Designing a minibinder against a zinc-binding domain protein from Mucor

The target is a reverse transcriptase zinc-binding domain-containing protein from the fungus Mucor, and the sequence used here may be just one domain of it. The site spans several helices and their neighboring loops, mixing aromatic and aliphatic side chains with arginines and other polar groups.

Target sequence: MQSLDTLDVGRHFNNNISKKQWTAFYKNDMHYSARNLWYRMLHQQSPNKLALFQRHLPNLESDHCDLCNEVEDAKHLLISCAHKIDVWNSTFNEFLSYPKNADPRLVYNNIMLLKLERYLIYSYYMQFTIYDFFATIMRMIWRNHFQQLYNYIPFDPSVVCRQIRAELIRLSNLRKL

The starting binder, 66 residues long: MRLLDRLKEAFPNVSKKDLEYAAEFFRLFMDEDDESPVEGFIKFLKKFSKDQLKRLIKIFKEFLEN

A model of the two together, with the target as the first chain:
């Protein structure tokens, strides 16, 4: 596993992410698997169907999403698939105080550029950070996408949203201490 | 039981090094303590012939080396 010690100061300056933003990314606590996932997404290195199809993954017959039959690149897998849009919309409606009616289609760019300051969460009952918020959403979407592909458990946006809420409550309680 | 141990049990005829690549790949994106996705990953890997699994592990290595 690549450690944080292999991420030197100058490695990612050409990706429009500042040293200060990288420091904030690593300084904020989040579940280790969400940090790993987010790090790989920032480097455009997710194992989405487009990436796997181009590498000739055995028994993979197309680069199309099994849920909606659009090409499954990283953005589609995480956000622009209709089933994933539903998760983002519902989670934004529950937890974001600003912006009202946030557009999930813009979220990918903001996540990939670490431009998180434009999002405000309700904080009077929750101690989790904006990093916890996005990390948890991405982690649960990814987990449930995997479950649909490999355990044949249907991707159900309402189930995913309940998992996100449960984890954010857990993190809020952990952070209070 | 650790993911690597489960992979060794499920794939006794695959080298430990190759199974380490598979375990490391899974940990890039998933929680190895999450039982259901781990079971799904093992089921997924079992669908492949020995030759296909070697090709798959080569792909895993590419993701690990970036």
């Amino acid at each position: 596993m690549q450690s944080l010690d292999t991420l030197d100061v100058g490695r990612h300056f050409n990706n429009n992410i500042s040293k200060k933003q990288w420091t904030a990314f690593y300084k904020n606590d989040m579940h280790y698997s969400a940090r790993n996932l987010w790090y790989r997404m920032l480097h455009q290195q997710s194992p989405n169907k487009l990436a796997l199809f181009q590498r000739h993954l055995p028994n993979l017959e197309s680069d199309h999403c099994d849920l909606c039959n659009e090409v499954e690149d990283a953005k589609h897998l995480l956000i622009s698939c209709a089933h994933k849009i539903d998760v983002w919309n519902s989670t934004f409606n529950e937890f974001l105080s600003y912006p009202k009616n946030a557009d999930p289609r813009l979220v990918y760019n903001n996540i990939m550029l670490l431009k998180l300051e434009r999002y405000l969460i309700y904080s009077y009952y929750m101690q989790f950070t904006i990093y916890d918020f996005f990390a948890t959403i991405m982690r649960m979407i990814w987990r449930n996408h995997f479950q649909q592909l490999y355990n044949y458990i249907p991707f159900d946006p309402s189930v995913v949203c309940r998992q996100i809420r449960a984890e954010l409550i857990r993190l809020s309680n952990l952070r209070k201490l | 039981m650790r993911l690597l141990d489960r992979l060794k049990e499920a794939f006794p005829n695959v080298s430990k090094k190759d199974l380490e690549y598979a375990a490391e790949f899974f940990r890039l994106f998933m929680d190895e303590d999450d039982e259901s996705p781990v079971e799904g990953f093992i089921k997924f890997l079992k669908k492949f012939s020995k030759d296909q699994l070697k090709r798959l592990i080569k792909i895993f290595k590419e993701f690990l080396e970036n």

The binder meets the site with its second, third and fourth helices and nearby loops. All structures and effects on binding described here come from computation, not experiment. Each mutant is built on the best design so far, called the template, and compared with it. Mutations always refer to the binder.

1. R6E, L28E and F29Y together rank far worse than the starting design. Binder position 6 has no stable contact with the target either way. L28 lay against the target's R40 and shared a backbone hydrogen bond with target L37, whereas E28 makes a salt bridge to R40. Y29 reaches the backbone of target Q45 but leaves L37, and the binder's M30 loses target W142 and R143. The new polar bonds may not make up for the lost packing, though no single mutation can be blamed.

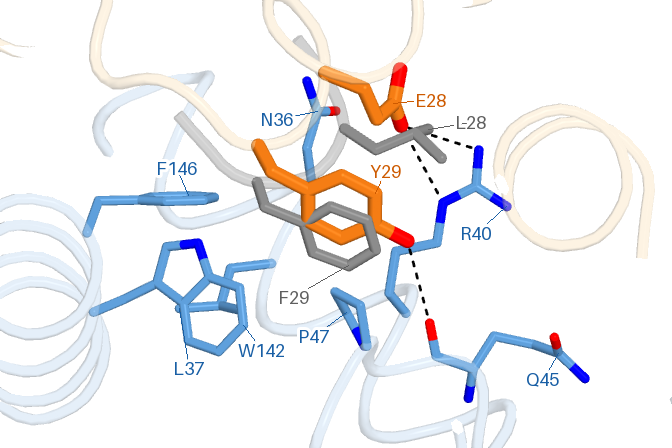
F29Y and L28E near target L37, R40, Q45 and P47, with old side chains in gray, new ones in orange and target residues in blue. The close-ups each come from a single predicted structure, whose polar contacts are dashed; the discussion ignores those that don't recur across predictions.

2. F29M alone ranks worse. The phenylalanine sat among the target's L37, R40, P47 and W142. Methionine keeps P47 but turns toward target F146 and Y150, and the whole pose shifts. A flat ring probably fills this pocket better than a flexible chain.

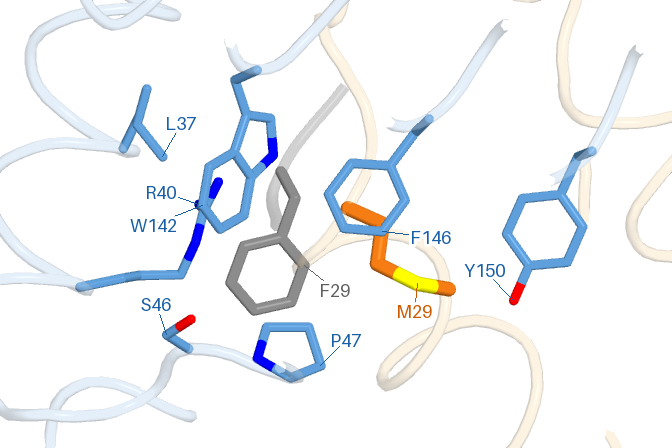
F29M with target L37, R40, P47, W142, F146 and Y150.

3. The mutant with E24D, F29W and F41H ranks far worse. It cannot be placed on the target with confidence, so there are no new contacts to interpret. Binder E24 had no lasting contact, but F29 occupied the pocket and F41 touched target F146. Enlarging one ring while making the other more polar may be too disruptive.

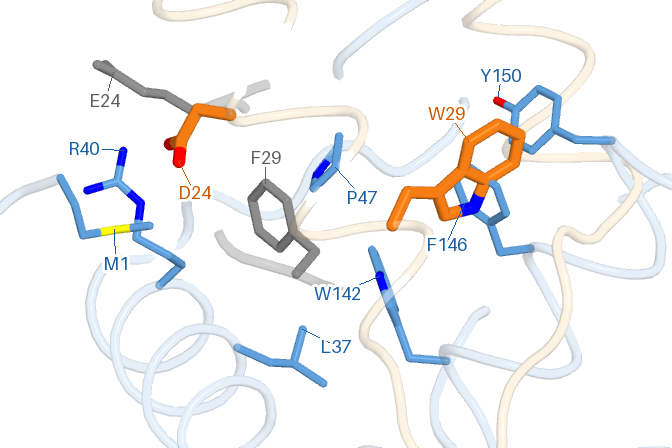
F29W and E24D laid onto the template's pose, with target residues including R40, P47 and W142.

4. Combining F25W, E32V and L64I also ranks far worse. Binder W25 rests on target P47 as F25 did, and position 64 still only grazes target R40. With V32, the backbone hydrogen bond to target Y32 disappears, as do the binder's backbone bonds to target N36 and L37. The end of the second helix and its loop seem to be less well seated.

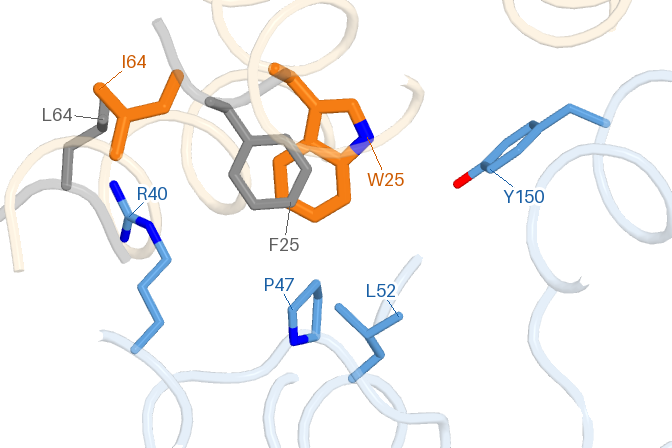
F25W and L64I with target R40, P47, L52 and Y150.

5. F29Y, F48Y and E62D rank better as a set, and this mutant becomes the template. Binder Y29 keeps its ring against the target's R40, P47 and W142 while adding hydrogen bonds to R40 and the Q45 backbone. Y48 stays on target P58 and bonds to its backbone, and the shorter D62 preserves the salt bridge to target R55. Adding a hydroxyl while keeping a ring plausibly suits these partly polar surfaces. Still, F29Y also appeared in mutant 1, so its company matters.

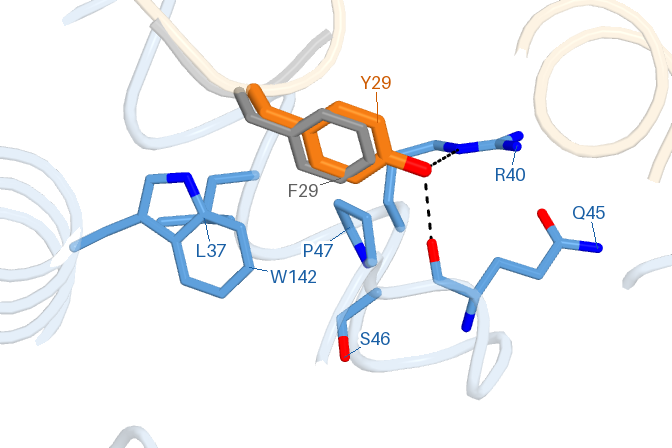
F29Y with target L37, R40, Q45, S46, P47 and W142.

6. With L28I, D31S and F63A, the design ranks far worse, and its predicted placement becomes unreliable. In the template, L28 leans on target R40, D31 hydrogen-bonds to target Y32, and F63 covers target Q45, S46, P47, L52 and R55. Alanine cannot fill the space of that ring, which is a likely cause, although the other mutations may contribute.

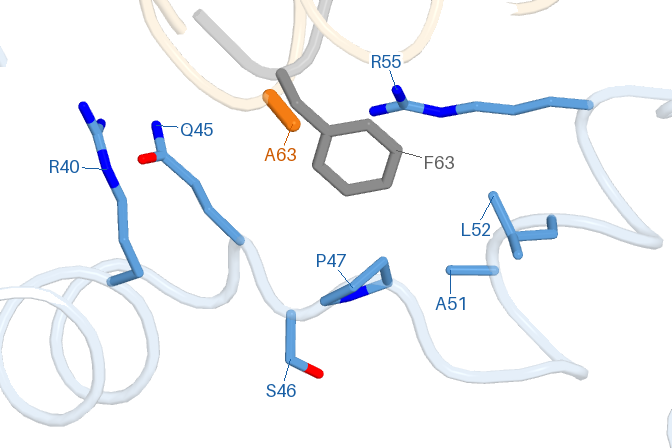
F63A with target R40, Q45, S46, P47, L52 and R55.

7. P37L ranks better on its own and is carried forward. The proline, in the binder's third helix, touched target R143 and Q147. Leucine retains both and also reaches target F146, while binder M30 moves from target W142 and R143 to F146 and Y150. The longer nonpolar side chain probably covers this aromatic patch more fully.

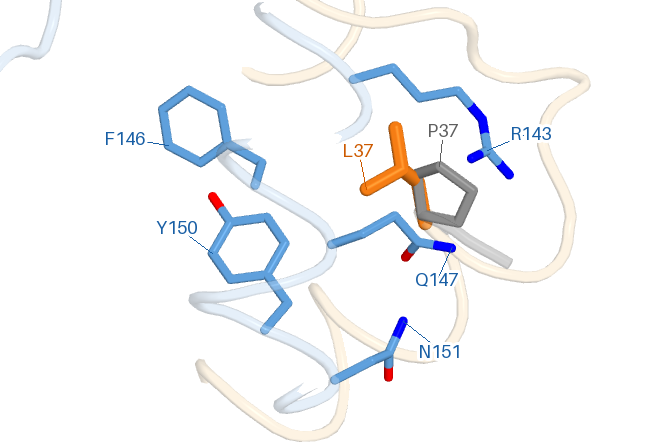
P37L with target R143, F146, Q147, Y150 and N151.

8. Adding M30F, F44M and R55K gives a mutant that ranks better, and it takes over as the template. Binder M30 lay on target F146 and Y150, whereas F30 spans W142 and F146. M44 keeps the contact with target Y150, and K55 keeps the one with target P58. A ring meeting target rings at position 30 is an appealing explanation, but the mutations are not tested separately.

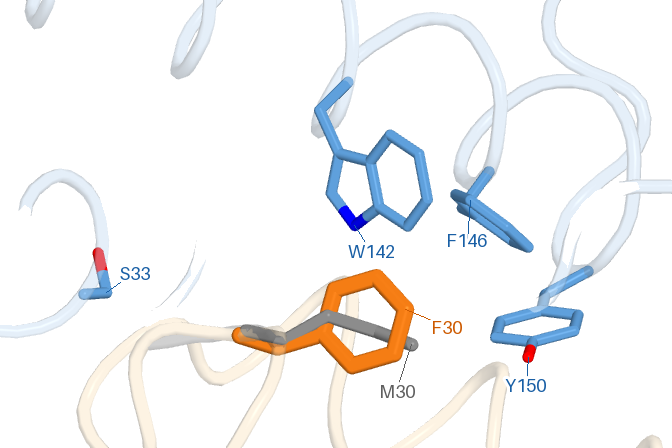
M30F with target S33, W142, F146 and Y150.

9. The trio Y29V, F30L and L37I ranks far worse. Valine stays in the pocket but gives up the tyrosine's bonds to target R40, Q45 and W142. Binder L30 keeps target F146 and loses W142, while I37 holds the leucine's contacts and adds target Y150. Replacing neighboring rings with smaller side chains probably leaves the center of the interface underfilled.

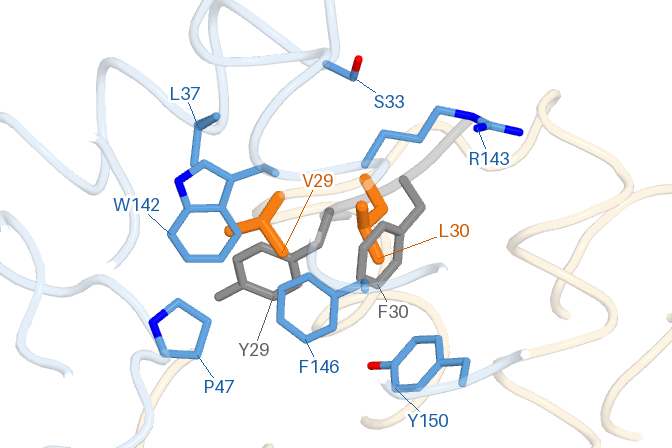
Y29V and F30L with target residues including L37, P47, W142 and F146.

10. Y48D, I59A and N66L together rank worse. Binder D48 trades contact with target P58 for a hydrogen bond to N59, and A59 still touches target L57 but no longer R55. At the binder's tip, L66 spreads across target Y39, R40, H43 and Q45 but loses the backbone bond to R40. The added reach there apparently does not offset the losses.

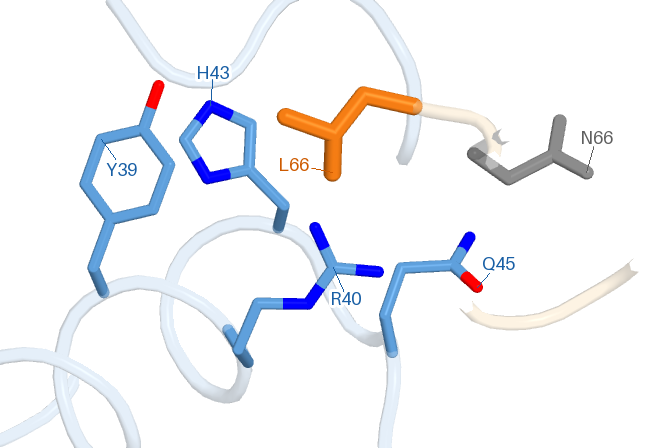
N66L with target Y39, R40, H43 and Q45.

11. F25L, E32D and F41Y leave the ranking about the same, so the template stays. Binder L25 loses target P47, D32 adds a hydrogen bond to target Y32, and Y41 meets target Y150 as F41 did. Elsewhere, the salt bridge between binder D62 and target R55 drops out. Gains and losses may cancel, or these contacts may matter little.

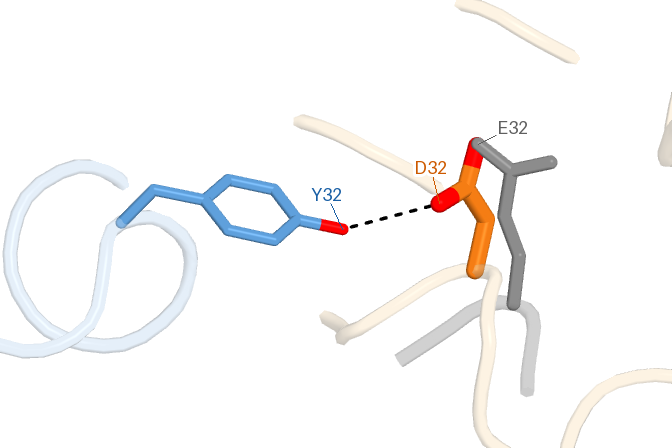
E32D beside target Y32.

12. The mutant carrying Y29Q, D31I and S36D ranks far worse. Binder Q29 leaves target R40 and Q45 for F146 and Y150, much as methionine turned in mutant 2. I31 exchanges hydrogen bonds to target H31 and Y32 for contacts around R139, W142 and R143. D36 keeps its bond to target Q147 but loses the side-chain bond to N151. The new contacts appear to be poor substitutes for the ring and the polar network.

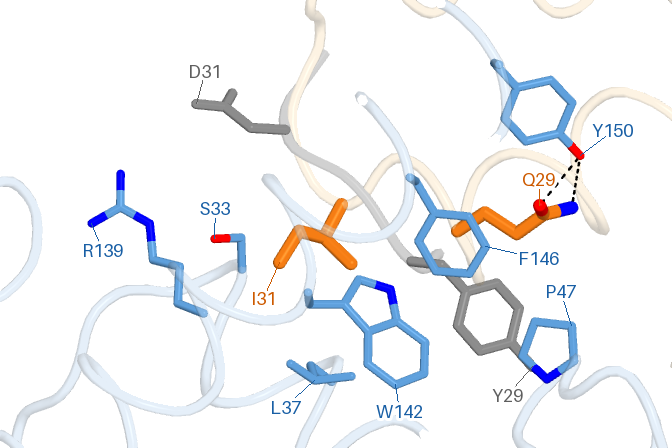
Y29Q and D31I with target residues including P47, R139, W142, F146 and Y150.

13. By itself, Y48H ranks about level with the template and is not kept. The tyrosine rested against target P58, while histidine only brushes P58 and N59. Close packing from this binder loop therefore seems dispensable.

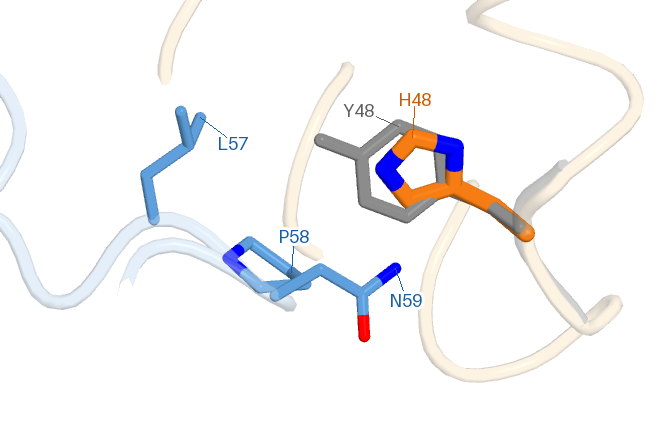
Y48H with target L57, P58 and N59.

14. Q52D makes essentially no difference to the ranking, and the template is unchanged. The shorter side chain, on the binder's fourth helix, stays beside target P58 but loses the hydrogen bond to N59. That bond probably contributes little.

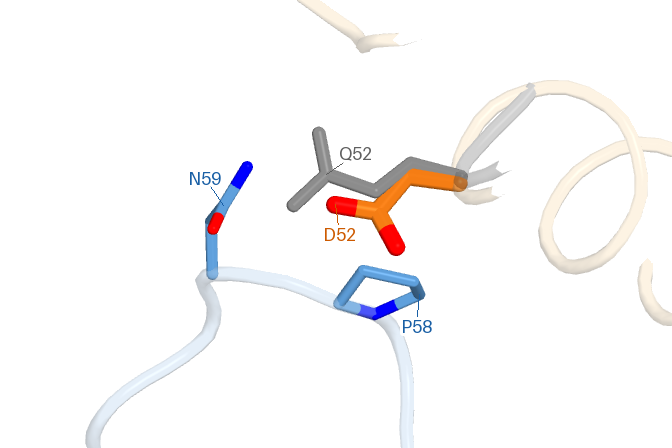
Q52D with target P58 and N59.

15. M44Y, K50L and Q52E rank about the same as the template and are not adopted. Binder Y44 keeps target Y150 and adds L149, position 50 remains clear of the target, and E52 reproduces the glutamine's contacts with target P58 and N59. These edge positions appear to accept varied chemistry.

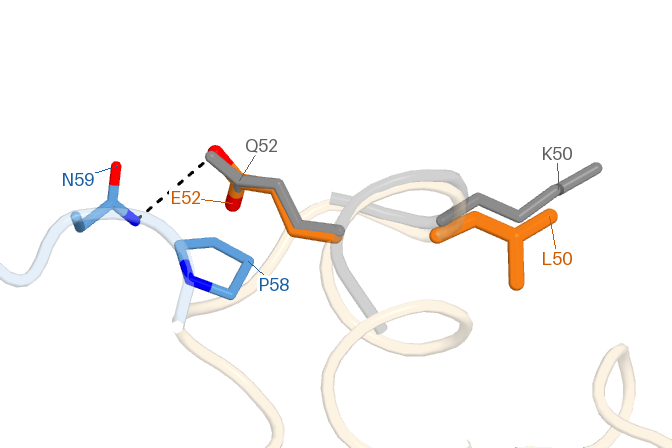
Q52E and K50L with target P58 and N59.

16. Together, Y29W, K43Q and Q52L rank worse. Tryptophan fills the pocket and reaches target L37, but lacks the tyrosine's hydrogen bonds to target R40 and Q45. Binder Q43 loses the lysine's bond to target N151, and L52 cannot bond to target N59. Since mutant 14 tolerates that last loss, positions 29 and 43 are the likelier causes.

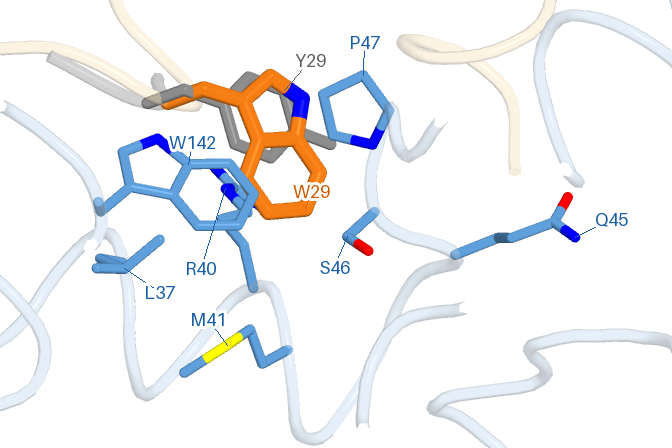
Y29W with target L37, R40, Q45, S46, P47 and W142.

17. The combination of L28F, D33H and L37P ranks worse. Binder F28 lies against target R40 as leucine did, and position 33 still only skims target Y32. Restoring proline gives up target F146, which fits the lesson of mutant 7, although the effect is not isolated here.

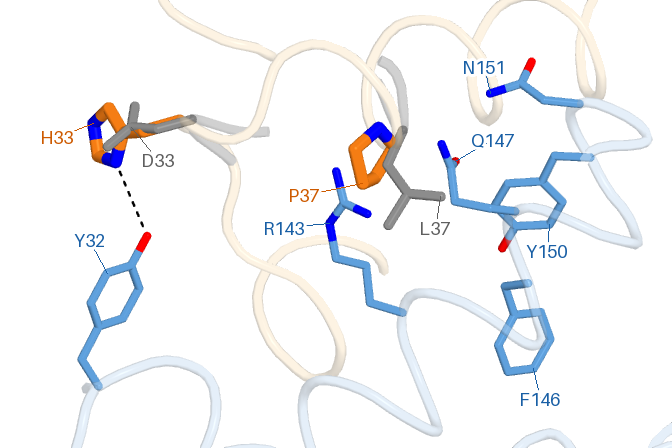
L37P and D33H with target Y32, R143, F146, Q147 and Y150.

18. The single mutation Y29N ranks worse. Asparagine keeps the contact with target P47 and the backbone bond to W142, but loses R40, Q45 and S46. Hydrogen-bonding ability alone seems insufficient without a ring to fill the pocket and carry the polar group across it.

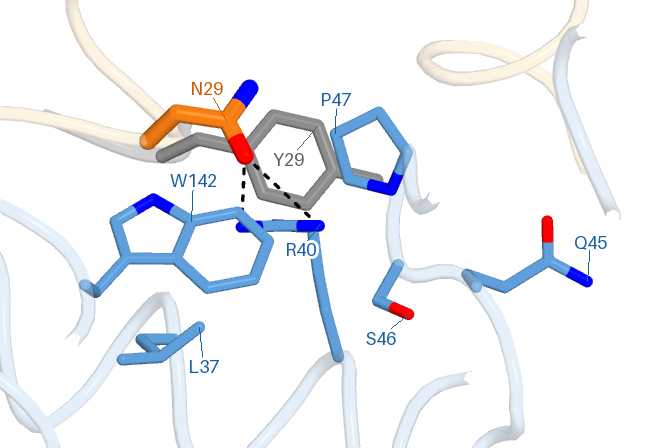
Y29N with target L37, R40, Q45, S46, P47 and W142.

The best design overall is mutant 8, which carries F29Y, M30F, P37L, F44M, F48Y, R55K and E62D. It ranks far better than the starting design, and its interface is predicted with confidence.

Final sequence: MRLLDRLKEAFPNVSKKDLEYAAEFFRLYFDEDDESLVEGFIKMLKKYSKDQLKKLIKIFKDFLEN

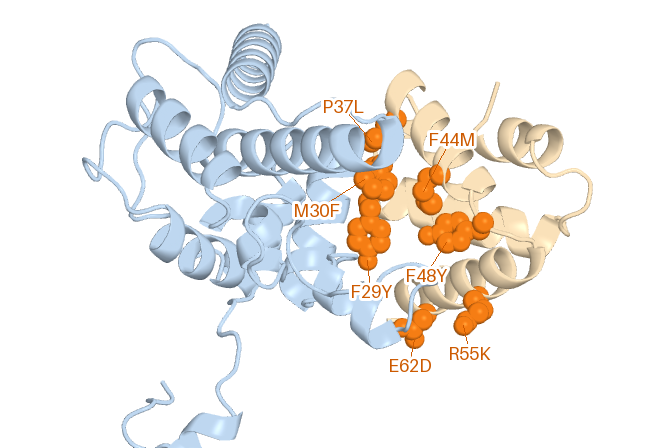
The whole final complex, with the target in pale blue, the binder in pale orange and side chains that differ from the start as orange spheres.

What does this target want from a binder? The predictions favor an aromatic ring at binder position 29, in the pocket formed by target R40, P47 and W142. The best design uses tyrosine, whose hydroxyl can also bond at the pocket's rim. They favor leucine over proline at binder position 37, against target F146 and Q147. With less direct evidence, they support phenylalanine at position 30 beside target W142 and F146, and at position 63 across the target's Q45 to P47 loop, L52 and R55.

Around that core, the predictions favor keeping the binder's L28 against target R40, its D31 bonded to target H31 and Y32, and its S36 and K43 bonded to target N151, although these positions change only alongside others. Binder positions 44, 48, 50 and 52 look more forgiving. The main things to avoid are small or flexible replacements for the central rings, and new contacts that come at the cost of the backbone bonds and packing around the end of the binder's second helix.